Side-chain swaps in a minibinder against a Serratia fonticola winged helix-turn-helix protein

The binder covers a patch of a winged helix-turn-helix domain-containing protein from Serratia fonticola: a proline-rich loop, the polar start of the following helix, and charged side chains around the rim. The 90-residue minibinder meets it with its second and third helices and the loop between them. All structures and outcomes here are computed predictions, and none comes from an assay.

Target: MEYIFNDSVIFKENEGLRYKNQSHAAIKLSVLQSGLLAEIIKAQSEPIHRDVLLDRVWERNSYPPSNSSLNHNVAFLRKSLKELGINDAIIAVHRLGFKLGGGG

Starting binder: MSIAERLRARADELQAELDEIAKFIEEARAEGKDKEEVDELADDNSWYAADVRKIKRYVDKYNNKPIAYDLQLIAIFIKEIREKIEEVLA

Predicted structure:
């Protein structure tokens, strides 16, 4: 899948994050990081539950589901997007999961 | 000892650290400082404790390499939680 943040940063599931005007990834993403971001984007404005993410991304890729791995990879994505100028891209929904932010 | 035994032993070590951090969190709550931050640290600590408990089962079900990596992540998060809660209590 492909998604554009703020008309400036492109996510492509098999390539990572890059500026729209560059031909190579500024930040490479792991399989878990790419799948995680893709699932959050697919849910659009709806929050997606932690257990759904662990099932679709972790278990589907034969990784042990864990909240520590989920939290780490969300933090990595938030930091990566912030470094590229995209603030509040992933919103934590208390005791449920995560949703795509309103743009940043 | 086997890789699985080493992973279980490491999980036990991290569980002990998480239990100790839970005590510091209760001290911080008793002092009433930085309630929102302390509550967030408590949630994280609880989630990592649950992860550590599950990892003992996972050594029989999943490849050891991702499990070892998850234990490394938990150790990093424990260090971060400890640093933050000690700063609150300072």
């Amino acid at each position: 899948m492909e998604y554009i943040f703020n008309d400036s940063v492109i996510f492509k599931e098999n390539e990572g994050l890059r500026y729209k005007n560059q031909s190579h990834a500024a930040i490479k993403l792991s399989v878990l990081q790419s799948g995680l971001l893709a699932e959050i984007i697919k849910a659009q404005s709806e929050p997606i539950h932690r257990d759904v993410l662990l099932d679709r991304v972790w278990e589907r890729n034969s990784y042990p589901p864990s909240n520590s791995s989920l939290n780490h990879n969300v933090a990595f994505l938030r930091k990566s997007l912030k470094e590229l100028g995209i603030n509040d891209a992933i919103i934590a929904v208390h005791r449920l999961g995560f949703k795509l932010g309103g743009g940043g | 000892m086997s890789i699985a035994e080493r992973l279980r032993a490491r999980a036990d070590e991290l569980q002990a650290e998480l239990d100790e951090i839970a005590k510091f969190i209760e001290e911080a709550r008793a002092e009433g400082k930085d309630k929102e931050e302390v509550d967030e640290l408590a949630d994280d600590n609880s989630w990592y404790a649950a992860d550590v408990r599950k990892i003992k089962r996972y050594v029989d079900k999943y490849n050891n390499k991702p499990i070892a990596y998850d234990l490394q992540l938990i150790a990093i998060f424990i260090k971060e939680i400890r640093e933050k809660i000690e700063e609150v209590l300072a």

Each step is compared with the working design, the best so far. Residues belong to the binder unless marked as the target's.

Step 1 is P66T+I74F, both in helix 3. P66 rests against target Y63 and P64, and I74 against target S68. Versus the working design, predicted binding is weaker, and the pair is dropped. The variant cannot be placed reliably. Phenylalanine may crowd the serine, but either swap could be responsible.

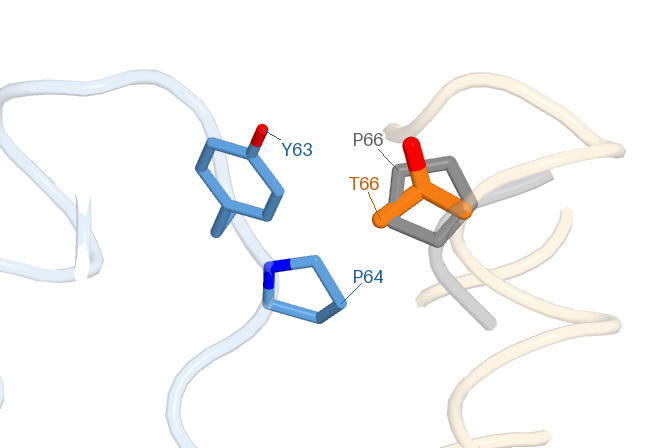
P66T beside target Y63 and P64, with the old side chain gray, the new one orange and target residues blue. Throughout, dashed lines are the polar contacts of just the one model drawn; the discussion ignores those that don't recur across predictions.

Step 2 is D44Y+Y48E, in helix 2. D44 grazes target N71, and Y48 lies against target S68. The pair seems to diminish modelled affinity greatly and is discarded. No dependable complex emerges, perhaps because a charge replaces an interface ring, or because the new tyrosine lacks room.

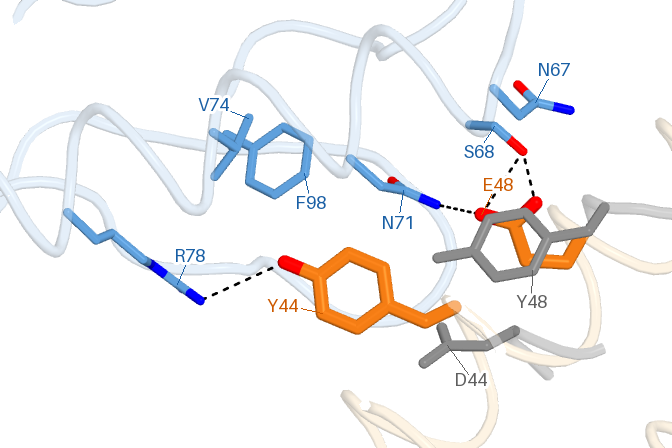
Y48E and D44Y near target N67, S68 and N71.

Step 3 is D51Y+F77A. D51, in helix 2, touches target S66 and hydrogen-bonds to the backbone of target N67 and S68 and to that serine's side chain. F77, in helix 3, covers target S68 and H72. The swaps likely make a far looser binder by prediction and are not kept. Its placement is uncertain. Aspartate suits the exposed backbone NH groups at a helix start, so losing it may hurt, as may losing the phenyl ring.

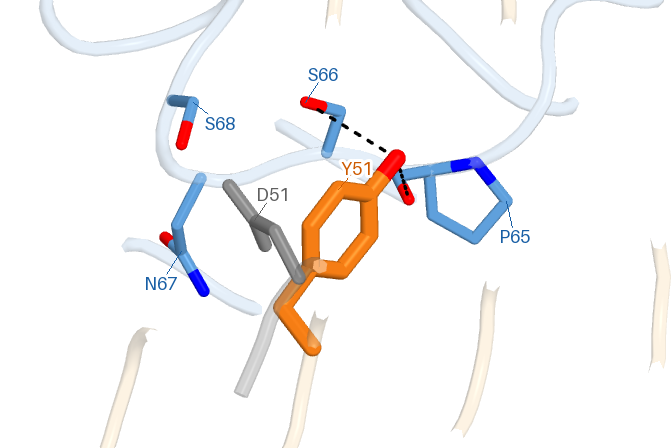
D51Y near target P65, S66, N67 and S68.

Step 4 is L73E+F77N. L73, in helix 3, touches target H72, as does F77, which also meets target S68. After these swaps, the complex is predicted to form far less readily, and they are set aside. No trustworthy pose is found, plausibly because polar groups replace the histidine's nonpolar cover.

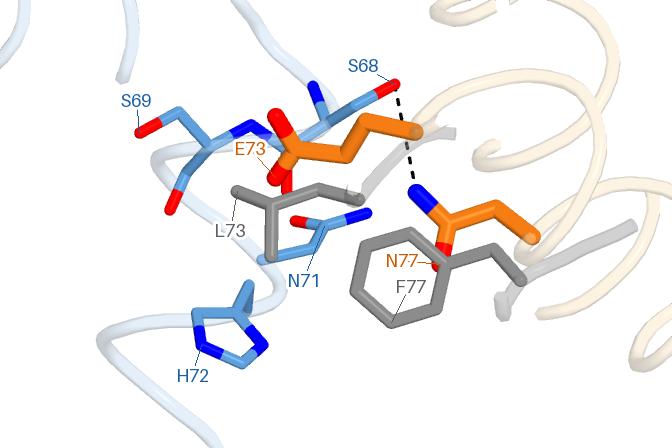
L73E and F77N near target S68, S69, N71 and H72.

Step 5 is I74T, where isoleucine abuts target S68. With this swap, predicted binding improves, and it enters the working design. T74 hydrogen-bonds to that serine, probably suiting it by adding a hydroxyl while staying branched. D51 gains a hydrogen bond to target N67, while Y58 loses one to the backbone of target P65.

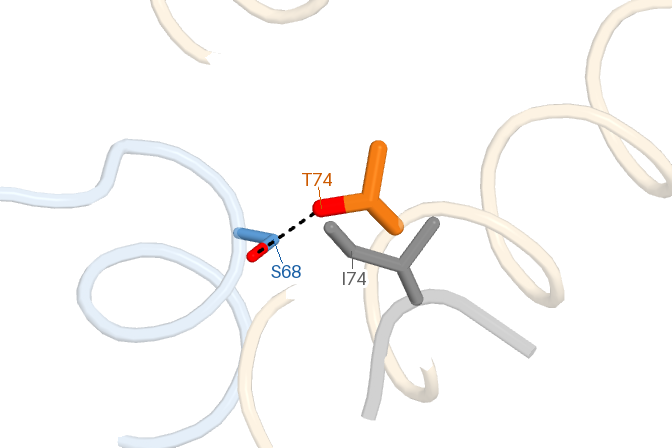
I74T beside target S68.

Step 6 is D43Q+L73E. D43, in helix 2, forms a salt bridge with target R95, and L73 now touches target S68 and H72. This variant is predicted to be a much weaker binder and is dropped. With no reliable model, the loss of the salt bridge cannot be separated from the loss of the leucine.

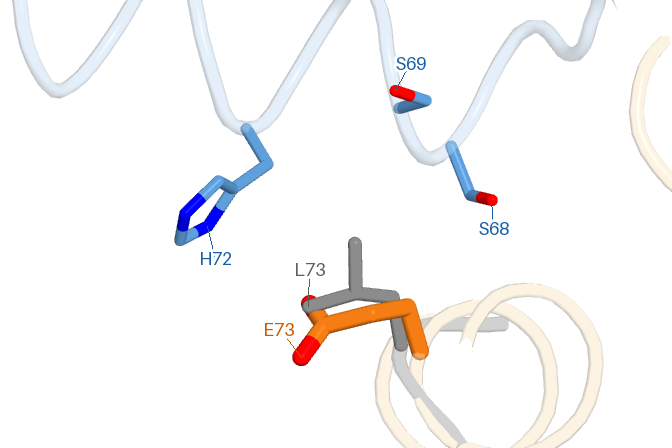
L73E near target S68, S69 and H72.

Step 7 is Y62N. This loop tyrosine lies along target S62, Y63, P64 and P65. Versus the working design, computed binding is far weaker, so tyrosine stays. The variant finds no convincing placement. Aromatic rings stack well on prolines, and asparagine is probably too small and polar to substitute.

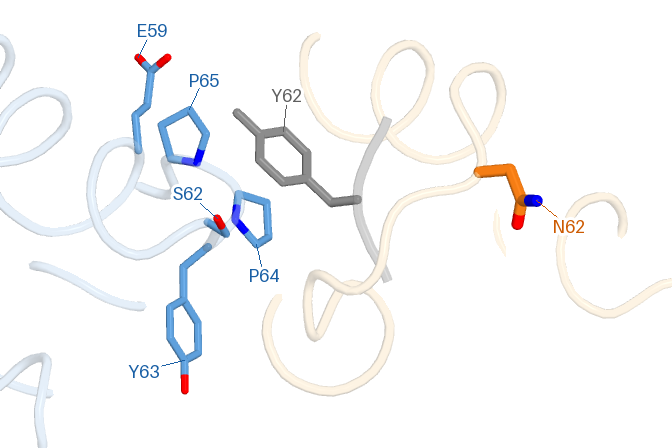
Y62N, laid onto the earlier design's pose, with target E59, S62, Y63, P64 and P65.

Step 8 is D70S, in helix 3. D70 touches target S66, and its backbone hydrogen-bonds to target S68. The swap seems to leave predicted affinity intact and is not adopted. S70 keeps the backbone bond and hydrogen-bonds to target S66, while K61 gains a salt bridge with target E59. Negative charge at 70 appears dispensable.

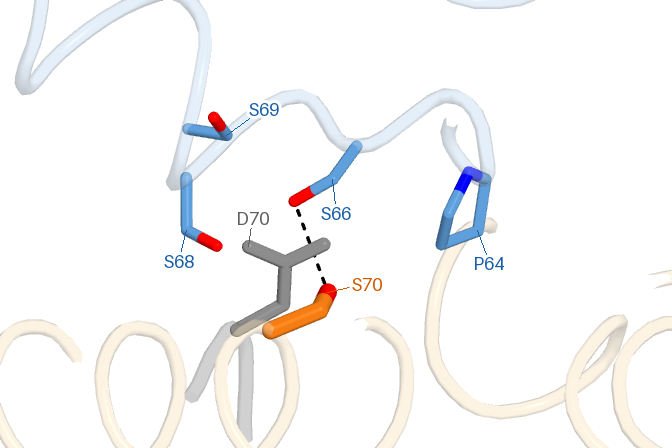
D70S near target P64, S66, S68 and S69.

Step 9 is D43W+D70E, changing the aspartates that meet target R95 and target S66, respectively. The modelled pair likely makes a far looser binder and is discarded. No pose is dependable. Both side chains grow, so crowding at either site is possible.

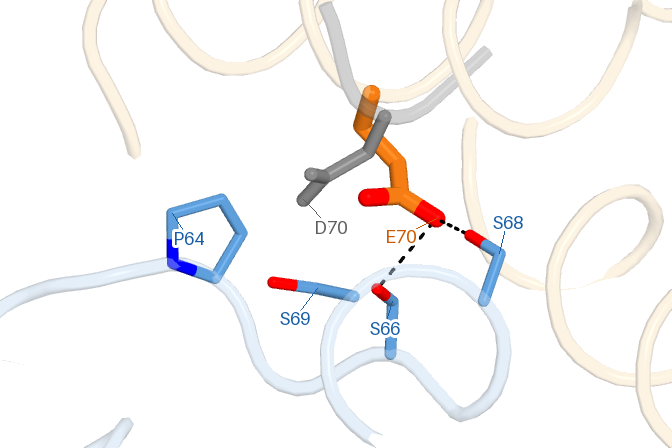
D70E near target P64, S66, S68 and S69.

Step 10 is D43L, again at the partner of target R95. After the swap, the complex is predicted to form about as readily, and D43 stays. Leucine still touches the arginine without a salt bridge, and D70 gains a hydrogen bond to target S66. Losing the bridge therefore seems insufficient to explain steps 6 and 9.

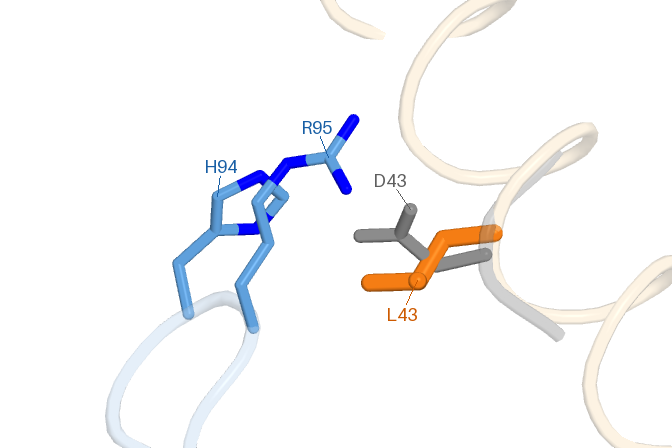
D43L beside target H94 and R95.

Step 11 is P66H, where proline now touches only target P64. With histidine, computed binding improves, and the swap is carried forward. H66 reaches target Y63 as well as P64, and Y58 regains its backbone bond to target P65. The flat ring probably covers this loop more fully.

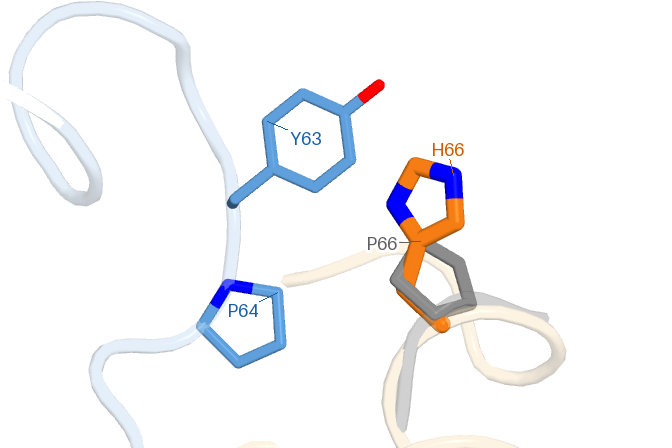
P66H beside target Y63 and P64.

Step 12 is E40Y+Y58L, in helix 2. E40 only brushes target H94, while Y58 lies on target P64 and P65 and bonds to the latter's backbone. The variant is predicted to be a stronger binder and becomes the working design. Y40 settles against target H94, L58 keeps only target P65, and Y62 gains a hydrogen bond to target E59. The new ring contact or the new bond may help, but neither swap is isolated.

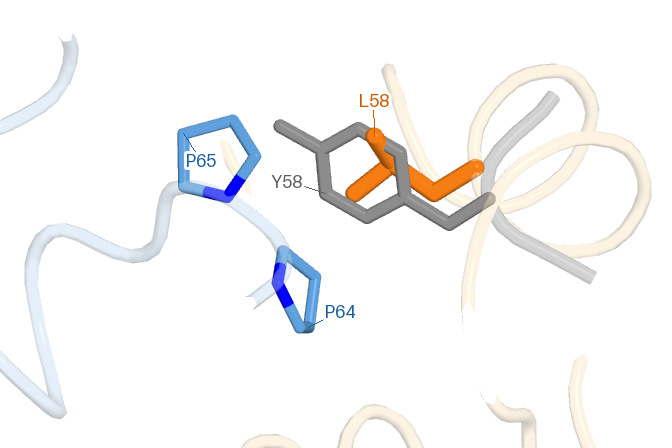
Y58L beside target P64 and P65.

Step 13 is W47D+D70N. W47, in helix 2, leans on target R50 and N67, and D70 meets target S66 and S68. Versus the working design, predicted binding is stronger, and both swaps are kept. D47 forms a salt bridge with target R50, and its backbone bonds to target N67. N70 retains the earlier contacts and hydrogen-bonds to the backbone of target P64, as an amide can and a carboxylate cannot. Better polar pairing at either site could explain the gain.

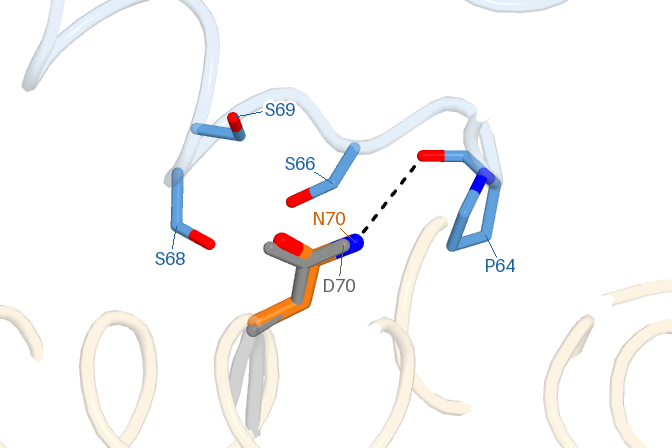
D70N near target P64, S66, S68 and S69.

Step 14 is L58Y+L73E. L58 touches target P65, and L73 spans target S68, S69 and H72. The pair seems to diminish computed affinity and is dropped. Y58 recovers target P64, but E73 keeps only target H72, and Y62 loses its bond to target E59. Either loss might account for the result.

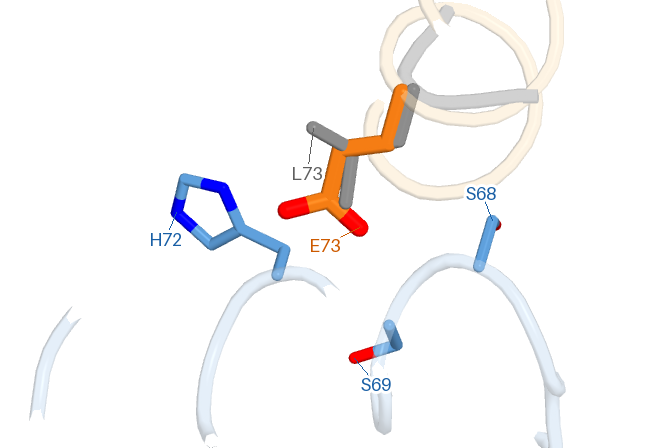
L73E beside target S68, S69 and H72.

Step 15 is Y40H, at the ring resting on target H94. By prediction, this likely makes the binder neither tighter nor looser, and Y40 stays. H40 keeps the contact, suggesting that either ring serves.

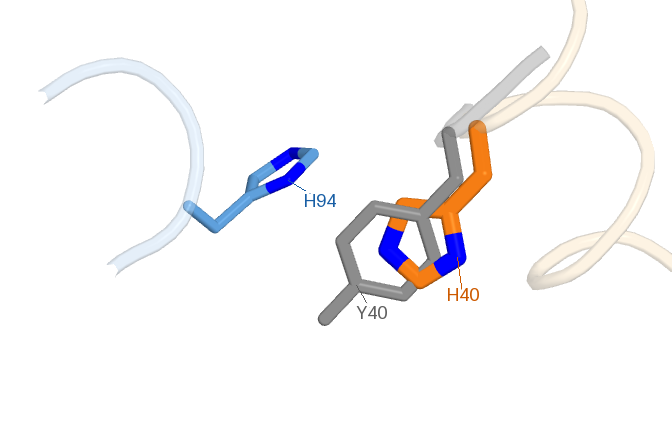
Y40H beside target H94.

Step 16 is Y62N, now with the tyrosine bonded to target E59 as well as lining target S62 through P65. After the swap, the modelled complex forms far less readily, and it is discarded. N62 reaches only target P64, which supports the inference that this loop needs a broad ring.

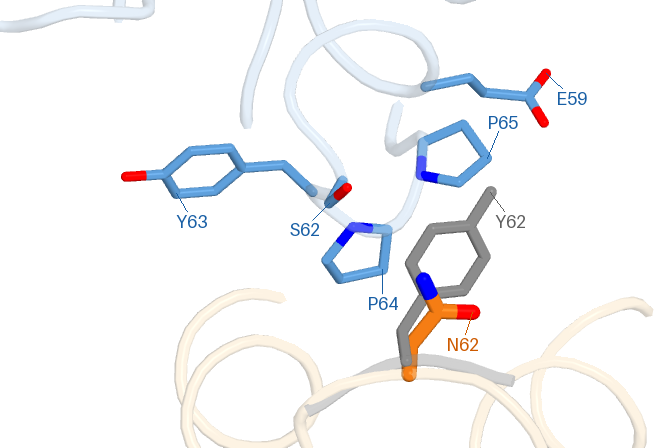
Y62N with target E59, S62, Y63, P64 and P65.

Step 17 is Y62K+L73E. Y62 meets target E59 and the proline-rich loop, and L73 meets target S68, S69 and H72. With the pair, predicted binding weakens sharply, and neither swap is kept. No credible pose results. Lysine could in principle pair with target E59, but both sites probably lose useful nonpolar surface.

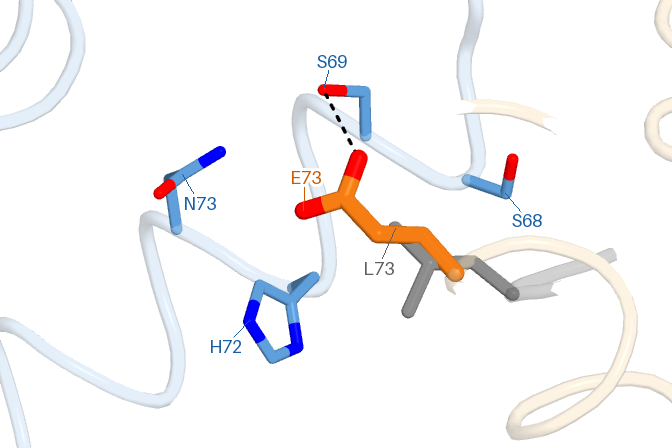
L73E near target S68, S69, H72 and N73.

The best design is that of step 13, carrying E40Y+W47D+Y58L+P66H+D70N+I74T. It is predicted to bind far better than the start, with a confidently modelled interface.

Final binder: MSIAERLRARADELQAELDEIAKFIEEARAEGKDKEEVDYLADDNSDYAADVRKIKRLVDKYNNKHIAYNLQLTAIFIKEIREKIEEVLA

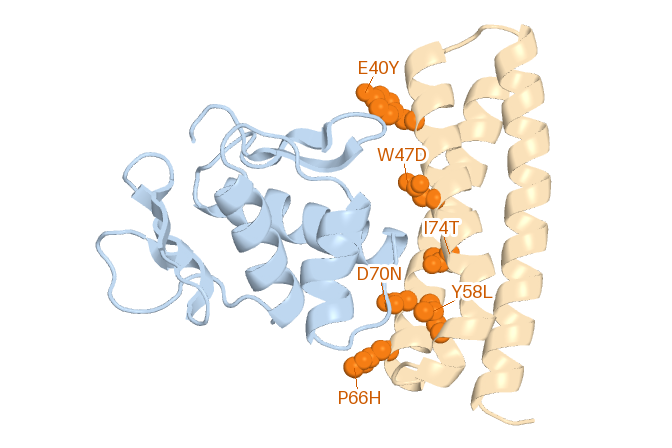
The final complex, target pale blue and binder pale orange, with side chains that differ from the start as orange spheres.

Along the target's proline-rich loop, the predictions favor rings: tyrosine at 62, where asparagine is very costly, and histidine at 66, with leucine at 58 alongside. Around target S66 to S68, they favor compact hydrogen-bonding side chains, namely T74, D51 and N70, flanked by Y48. Over target H72, they favor nonpolar L73 and F77. At the rim, they favor D47 opposite target R50 and a ring at 40 against target H94, while 43 accepts aspartate or leucine.

The predictions argue against shrinking Y62, enlarging 51, 70 or 74, stripping the rings from 48 or 77, and placing glutamate at 73. Among these positions, the evidence from swaps made alone covers only Y62N, I74T and D70S, so every warning except the first rests on paired changes and is less certain.